# Designing a minibinder for sigma-24

How can a small protein grip a helical surface where charged and oily side chains lie side by side? It must cover the nonpolar groups without stranding the charges away from water or a partner. Here the target is RNA polymerase subunit sigma-24 from Xanthomonadaceae, and the binder has 93 residues.

Target sequence: MSIDEGELVASYRRVERPLYNALYRMLWDAQECQDMIHDAYLRLWDRRDRVDPERVDALAWTAALNLARNRLRWRKLRGWPAAPDSLEGVAGTEDPAAEAEQANLHAALRRLPGRMLQVVLMAEFSGMAAREIGEVLGIPEGTVASRRHQAVKRLKQWLGEH

Starting binder: MSEEEFRKLLFKLRLEFRKKGLEVKMLSYDDDGRIKIMIRFDKNSDDFEKIKEVIEDVIDEFRDDFDVKMRIKRNRGNRFIILEIDRKRRRRR

The predicted pose of the binder on its target:
């Protein structure tokens, strides 16, 4: 099974916006989100002879989320700020409470084990059912459901802590 | 300030370079409100003309959205390319 350029570009057009929004919740950096998505699609192009056209969108999600997770780990080791340092860098919001909530969500998402984070972001943003996520990730559908449930439970607890 | 059309232009450049086996390093940045892309490649590469052709083809593809100026620069004997990108004003017809 393989994809051609037209199928790759069509996937990019379908996936880029929702994937960008999901990655931004992790990274808070427009350039890094763009880089992760582009790198994911270029990796799919390199392996195009092994890509099922029906799975290209899900594979792009998986690749980009893995790249973003690795980027967050790198940031933690280097002491990189978790959120923008200044409101001027986050132009367009006049609500400090909304900014604090977004920062809390980012922090909570970073506390999730990578396998749970991948499942919860795919489930919330990709439009894929649990069975489809399981097929892409090579895990049972029940494992997808339990990881999503545990992730949501942990996020609710952590966001309730302040 | 990245917009969806700029991200598509950048992706198309990256894809076309990858398709032709051209190894480049690309960096986009904002310079006083203007978006620029720096494209670097191996000093000893014979690929400069191919790189230029890819850039020209992609610029032409996006001509309805952007005015793009290509400038060739040198640093310590290494050539690199700067793309200066301005959005076109849309006119109602």
């Amino acid at each position: 099974m393989s994809i051609d350029e037209g199928e790759l570009v069509a996937s990019y057009r379908r996936v880029e916006r929702p994937l960008y929004n999901a990655l931004y919740r992790m990274l808070w950096d427009a350039q890094e989100c763009q880089d992760m998505i582009h790198d994911a699609y270029l990796r799919l192009w390199d392996r195009r002879d092994r890509v099922d056209p029906e799975r290209v969108d899900a594979l792009a999600w998986t690749a980009a989320l893995n790249l973003a997770r690795n980027r967050l780990r790198w940031r933690k080791l280097r002491g990189w700020p978790a959120a923008p340092d200044s409101l001027e860098g986050v132009a367009g919001t006049e609500d400090p409470a909304a900014e604090a909530e977004q920062a809390n969500l980012h922090a909570a998402l970073r506390r999730l084990p990578g396998r749970m984070l991948q499942v919860v972001l795919m489930a919330e943003f990709s439009g894929m059912a649990a069975r489809e996520i399981g097929e892409v990730l090579g895990i049972p559908e029940g494992t997808v459901a339990s990881r999503r449930h545990q992730a949501v439970k942990r996020l609710k607890q952590w966001l309730g802590e302040h | 300030m990245s917009e969806e059309e700029f991200r598509k232009l950048l992706f198309k450049l990256r894809l076309e370079f990858r398709k032709k086996g051209l190894e480049v390093k690309m960096l986009s940045y904002d310079d006083d409100g203007r978006i620029k892309i720096m494209i670097r490649f191996d000093k000893n590469s014979d690929d400069f003309e191919k790189i230029k052709e890819v850039i020209e083809d992609v610029i032409d593809e996006f001509r309805d959205d952007f005015d793009v100026k290509m400038r060739i620069k040198r640093n310590r004997g290494n050539r690199f390319i700067i793309l200066e990108i301005d959005r076109k004003r849309r006119r109602r017809r």

All structures and outcomes here come from computation, not experiment. Each candidate carries several mutations, all in the binder, and is compared with the running best, initially the starting design.

## The binder's first helix

Problem: Binder L10, in the first helix, packs against target Q34 and H38, while binder E5 has no steady contact. True or false: E5D with L10I is predicted to favor binding.

Solution: True, and this becomes the running best. I10 touches only target H38, D5 stays uninvolved, and binder R14 gains a salt bridge to target D39. That charge pair may help, though neither mutation can be credited alone.

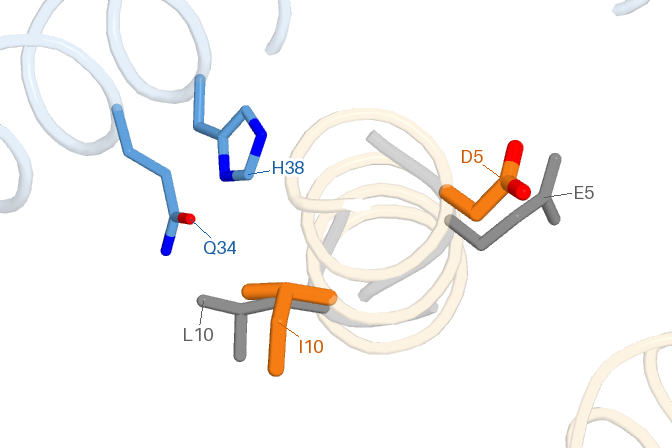
L10I and E5D with target Q34 and H38; close-ups show old side chains in gray, new ones in orange and target residues in blue. Here and below, any dashes link polar atoms that lie close in one sampled model; the text counts only contacts that most of the models share.

Problem: Binder R7 pairs with target E16 and touches Y12, Y20, Q34 and H38. Binder F11 rests against target Y12, H38 and Y41, and binder L15 against target E5, L8, L42 and W45. Is the predicted binding worse after R7Q, F11W and L15M?

Solution: Yes, far worse, with no reliable placement on the target. Losing a charge while reshaping two nonpolar contacts may be too much at once.

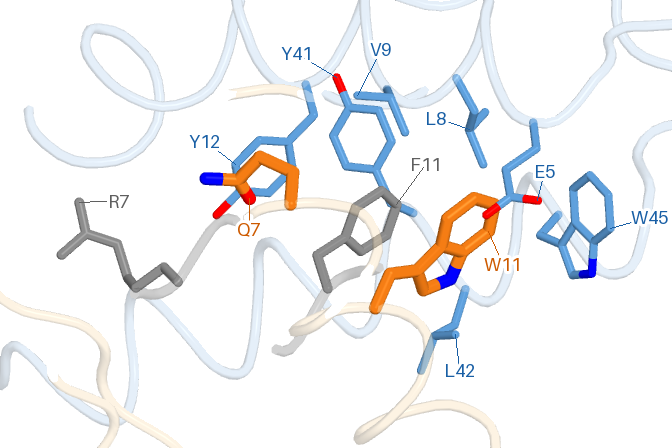
F11W and R7Q with target residues including Y12, Y41, L42 and W45.

Problem: Binder R14 pairs with target D35 and D39 and packs against H38 and L42. Binder E16 sits near target E5, and binder K43, in a loop, has no lasting contact. If we swap in R14K, E16Q and K43G, does the modelled hold change?

Solution: Yes, it improves, and all three carry forward. K14 gives up target D39 but keeps D35 and its packing, and hydrogen-bonds to H38. Q16 hydrogen-bonds to target E5, G43 stays uninvolved, and binder K8 now meets target Y12. Replacing repulsion between two acids with a hydrogen bond plausibly contributes.

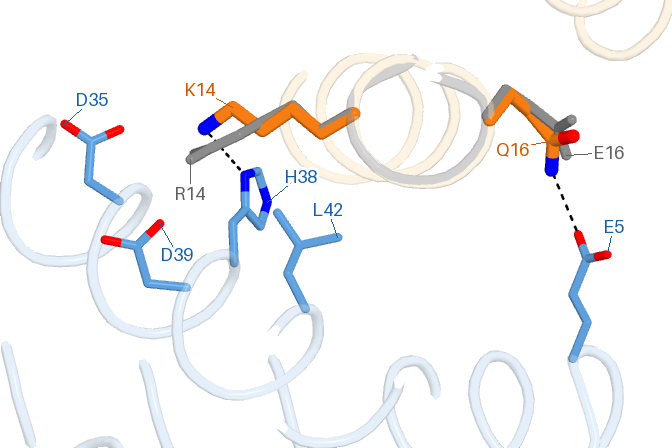
R14K and E16Q with target E5, D35, H38, D39 and L42.

Problem: Binder R7 still pairs with target E16, and binder F11 lies among target Y12, H38 and Y41. True or false: R7V with F11L should favor binding in the model.

Solution: False; predicted binding is far worse, and no convincing complex emerges. Valine cannot form a salt bridge and leucine lacks a flat ring, so either loss could matter.

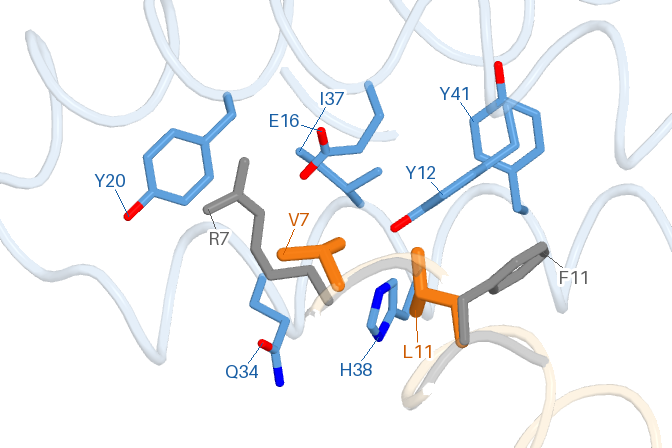
R7V and F11L with target residues including Y12, E16, H38 and Y41.

Problem: Binder E4 pairs with target R17 but lies near target E16. Binder I10 and K14 both touch target H38, and K14 pairs with target D35. Do E4K, I10F and K14Y make a worse predicted binder?

Solution: Yes, much worse, leaving the binder's position uncertain. The mutations remove the partners of two target charges and add two bulky rings, any of which might disrupt the fit.

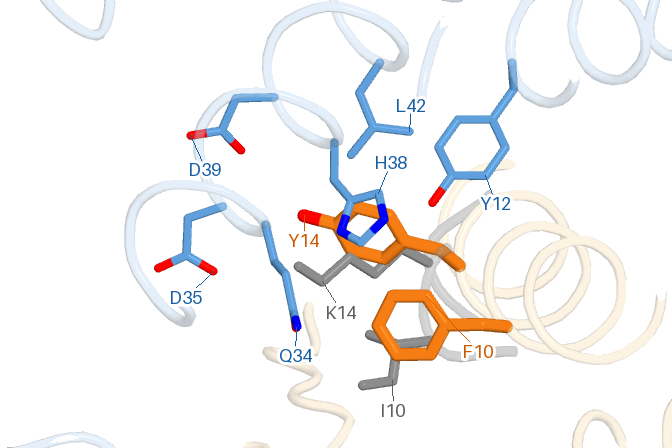
K14Y and I10F with target residues including D35, H38 and L42.

Problem: Binder K8 leans on target Y12, which binder F11 also touches along with H38 and Y41. With K8E and F11H swapped in, is the computed hold any different?

Solution: Yes, it is far weaker, with no trustworthy arrangement. Histidine keeps a ring but is smaller and more polar, which may suit this patch poorly. The charge reversal could also contribute.

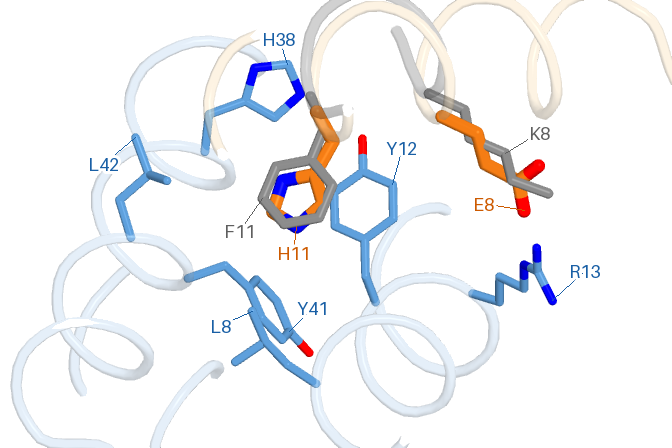
F11H and K8E with target residues including Y12, R13, H38 and Y41.

Problem: Binder K8 touches only target Y12, and binder R79, in the fourth strand, has no steady partner. True or false: K8F with R79V is expected to favor binding.

Solution: True, and both join the running best. F8 packs against target V9, Y12 and R13, probably covering more nonpolar surface than lysine, while V79 makes no steady contact. The binder also shifts, bringing its K25 and L27 onto target F125 and its Y29 onto target Q118.

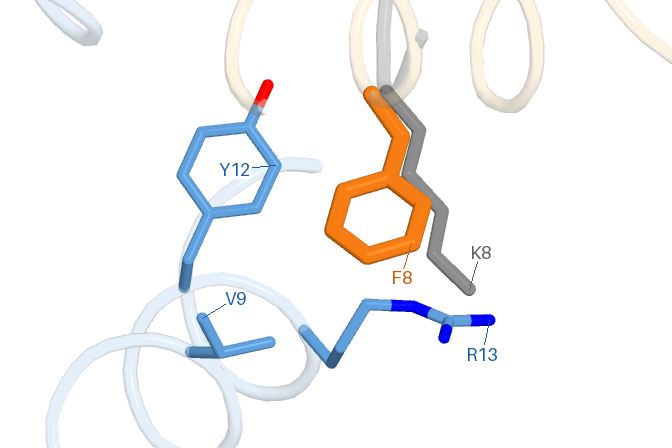
K8F with target V9, Y12 and R13.

## Where helix and sheet meet the target

Problem: Binder F8 covers target V9, Y12 and R13. In the sheet, binder Y29 touches target Q118, and binder K73 grazes target E135 and V136. Is predicted binding worse after F8I, Y29F and K73E?

Solution: Yes. I8 no longer reaches target V9, F29 and E73 find no steady partners, and the shifted binder loses packing on target F125 and M122. Reduced coverage at either patch could be responsible.

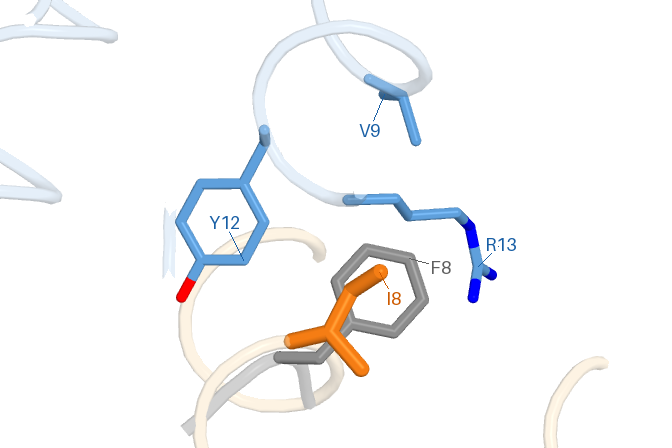
F8I with target V9, Y12 and R13.

Problem: In the sheet, binder R40 packs against target F125 and hydrogen-bonds to its backbone, while binder F80 touches target M128. If we swap in R40Y and F80Y, does the predicted hold change?

Solution: Not really, and the running best stays. Neither tyrosine makes steady contact, and the binder shifts, taking its K25, L27 and Y29 off the target. These sheet contacts may contribute little.

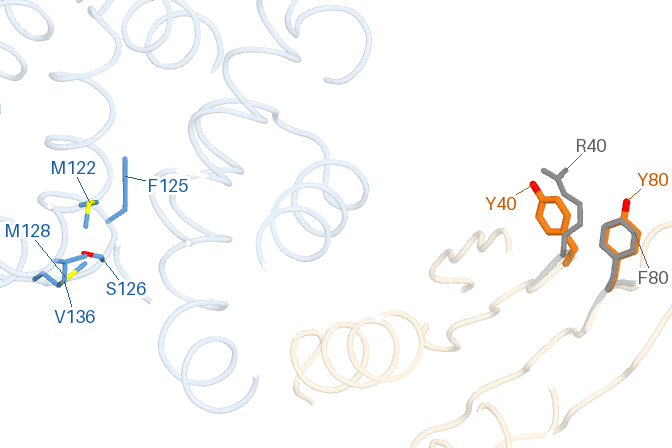
F80Y and R40Y with target residues including F125 and M128.

Problem: Binder E4 packs and pairs with target R17, close to target E16. Binder M26, in the first strand, only brushes target F125. True or false: E4D with M26A is predicted to favor binding.

Solution: False; it is predicted to disfavor binding. D4 keeps the salt bridge but loses the packing, and A26 still brushes target F125. Aspartate may be too short, or alanine may support the binder's fold less well.

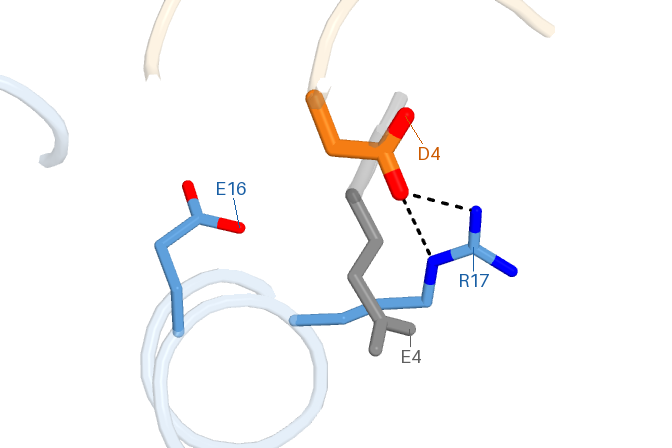
E4D with target E16 and R17.

Problem: Binder E4 and R7 pair with target R17 and E16 respectively, while binder D30, in the first strand, has no steady contact. Is the modelled binder worse after E4L, R7E and D30P?

Solution: Yes. Both salt bridges vanish, although E7 still contacts target Q34 and H38. L4 and P30 have no steady partners, and the binder shifts, shedding sheet contacts. Lost charge pairing is a likely cause, and proline may also distort the strand.

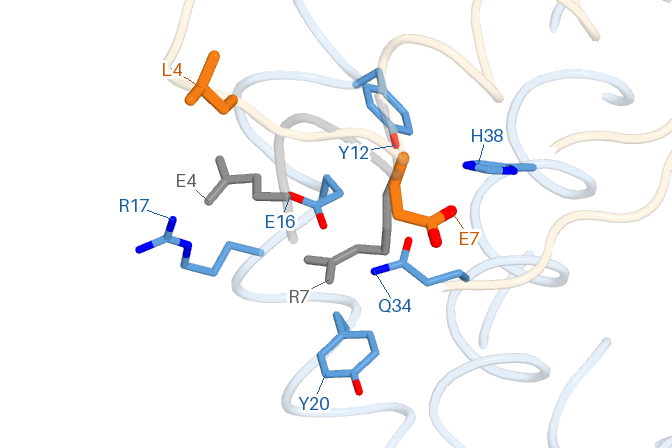
R7E and E4L with target residues including E16, R17, Q34 and H38.

Problem: Binder M38, in the second strand, packs against target M122. Binder D31 skims target R115, and binder E56, in the second helix, has no steady partner. Do D31R, M38V and E56K change the computed hold?

Solution: Not really, so none is kept. The new residues make no steady contacts, and a shift pulls binder K25, L27 and Y29 off the target. Again the sheet's contacts seem dispensable.

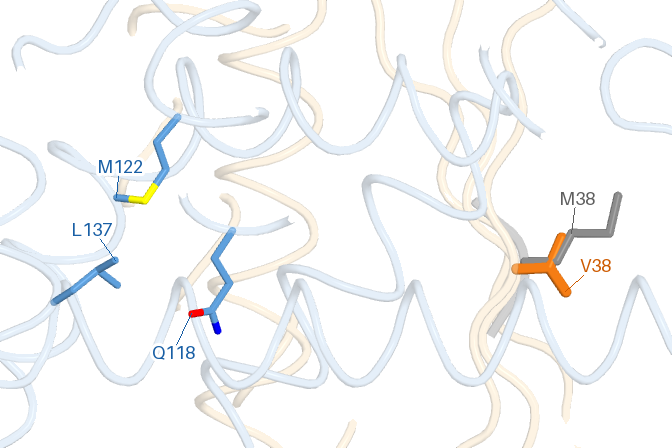
M38V with target Q118, M122 and L137.

Problem: Binder R7 pairs with target E16 and packs against Y20 and Q34, while binder K73 barely reaches target E135 and V136. True or false: R7H with K73I should favor binding in the model.

Solution: False; predicted binding worsens. H7 keeps target Q34 and has backbone hydrogen bonds with Y12 and H38, but loses E16 and Y20. I73 has no steady contact, and the binder shifts, losing sheet contacts. Histidine probably lacks the reach and charge this position needs.

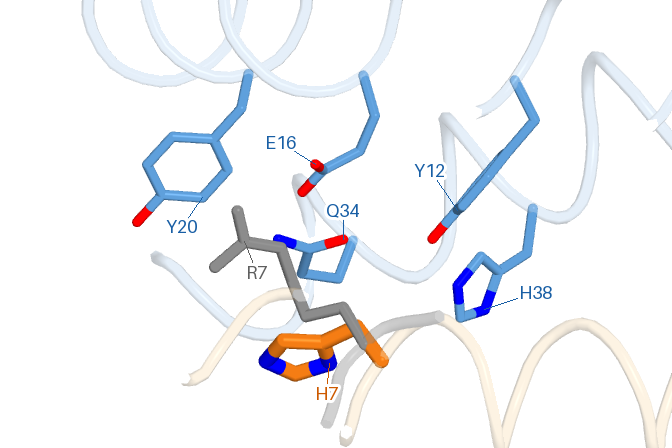
R7H with target Y12, E16, Y20, Q34 and H38.

## The binder's first and second strands

Problem: Binder S28 grazes target Q31 and Q34, and binder Y29 rests on target Q118. Is predicted binding worse after S28R and Y29F?

Solution: No, it is about the same, and the running best stands. R28 hydrogen-bonds to target Q34, F29 packs against target Q118, M122, V136 and L137, and binder D30 gains a backbone hydrogen bond with target Q118. The contacts do not explain why no gain follows.

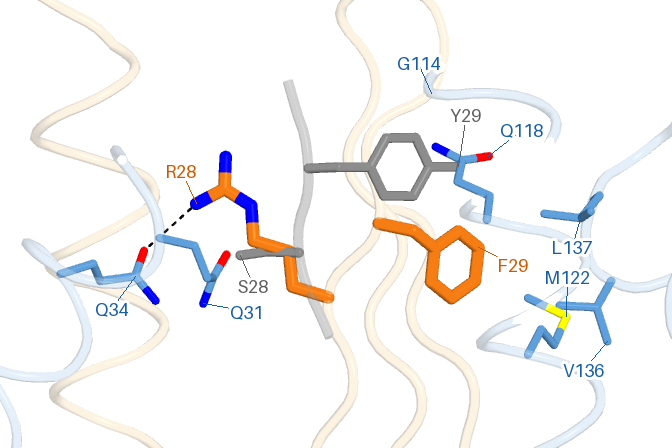
Y29F and S28R with target residues including Q34, Q118, M122, V136 and L137.

Problem: Binder M38 touches target M122, while binder K36 has no lasting contact. With K36R and M38I swapped in, does the expected hold differ?

Solution: Not really, and neither carries forward. R36 and I38 make no steady contacts, and binder R40 lets go of target F125. As with valine at position 38, losing target M122 appears to cost little.

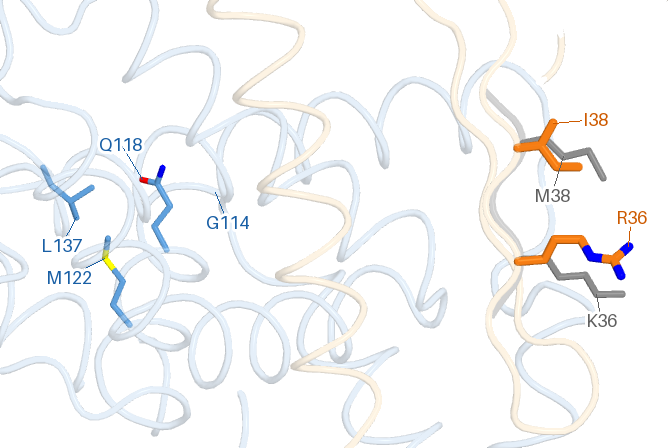
M38I and K36R with target residues including Q118, M122 and L137.

## The whole interface

The best design carries E5D, K8F, L10I, R14K, E16Q, K43G and R79V. It is predicted to bind far better than the start, with a confidently modelled interface.

Final binder: MSEEDFRFLIFKLKLQFRKKGLEVKMLSYDDDGRIKIMIRFDGNSDDFEKIKEVIEDVIDEFRDDFDVKMRIKRNRGNVFIILEIDRKRRRRR

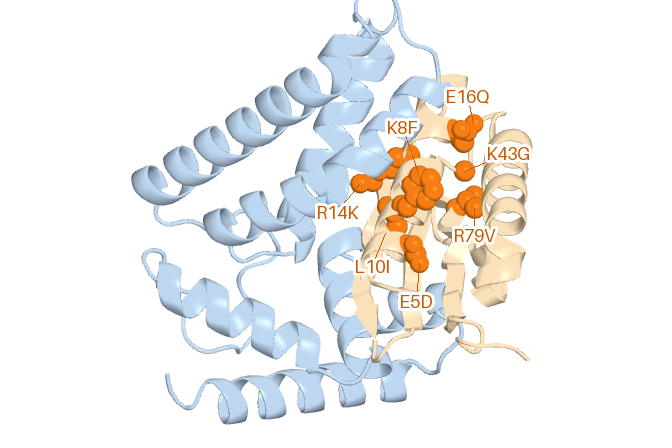
The final complex, with the target in pale blue, the binder in pale orange and side chains that differ from the start as orange spheres.

The predictions favor an interface carried by the binder's first helix, although no mutation is tested alone. Its nonpolar center has F8 on target V9, Y12 and R13, I10 on target H38, F11 among target Y12, H38, Y41 and L42, and L15 against target L8, L42 and W45.

Around that center, the models favor long, complementary polar side chains. Binder E4 pairs with target R17, binder R7 with target E16, binder K14 with target D35, and binder R18 with target D46. Binder K19 and the neutral Q16 both meet target E5.

The sheet's contacts around target Q118, M122 and F125 appear more forgiving. What the predictions discourage is replacing binder R7 or F11, since every candidate that does so fares worse, along with shortening or neutralizing binder E4 and placing an acid beside the target's own acids.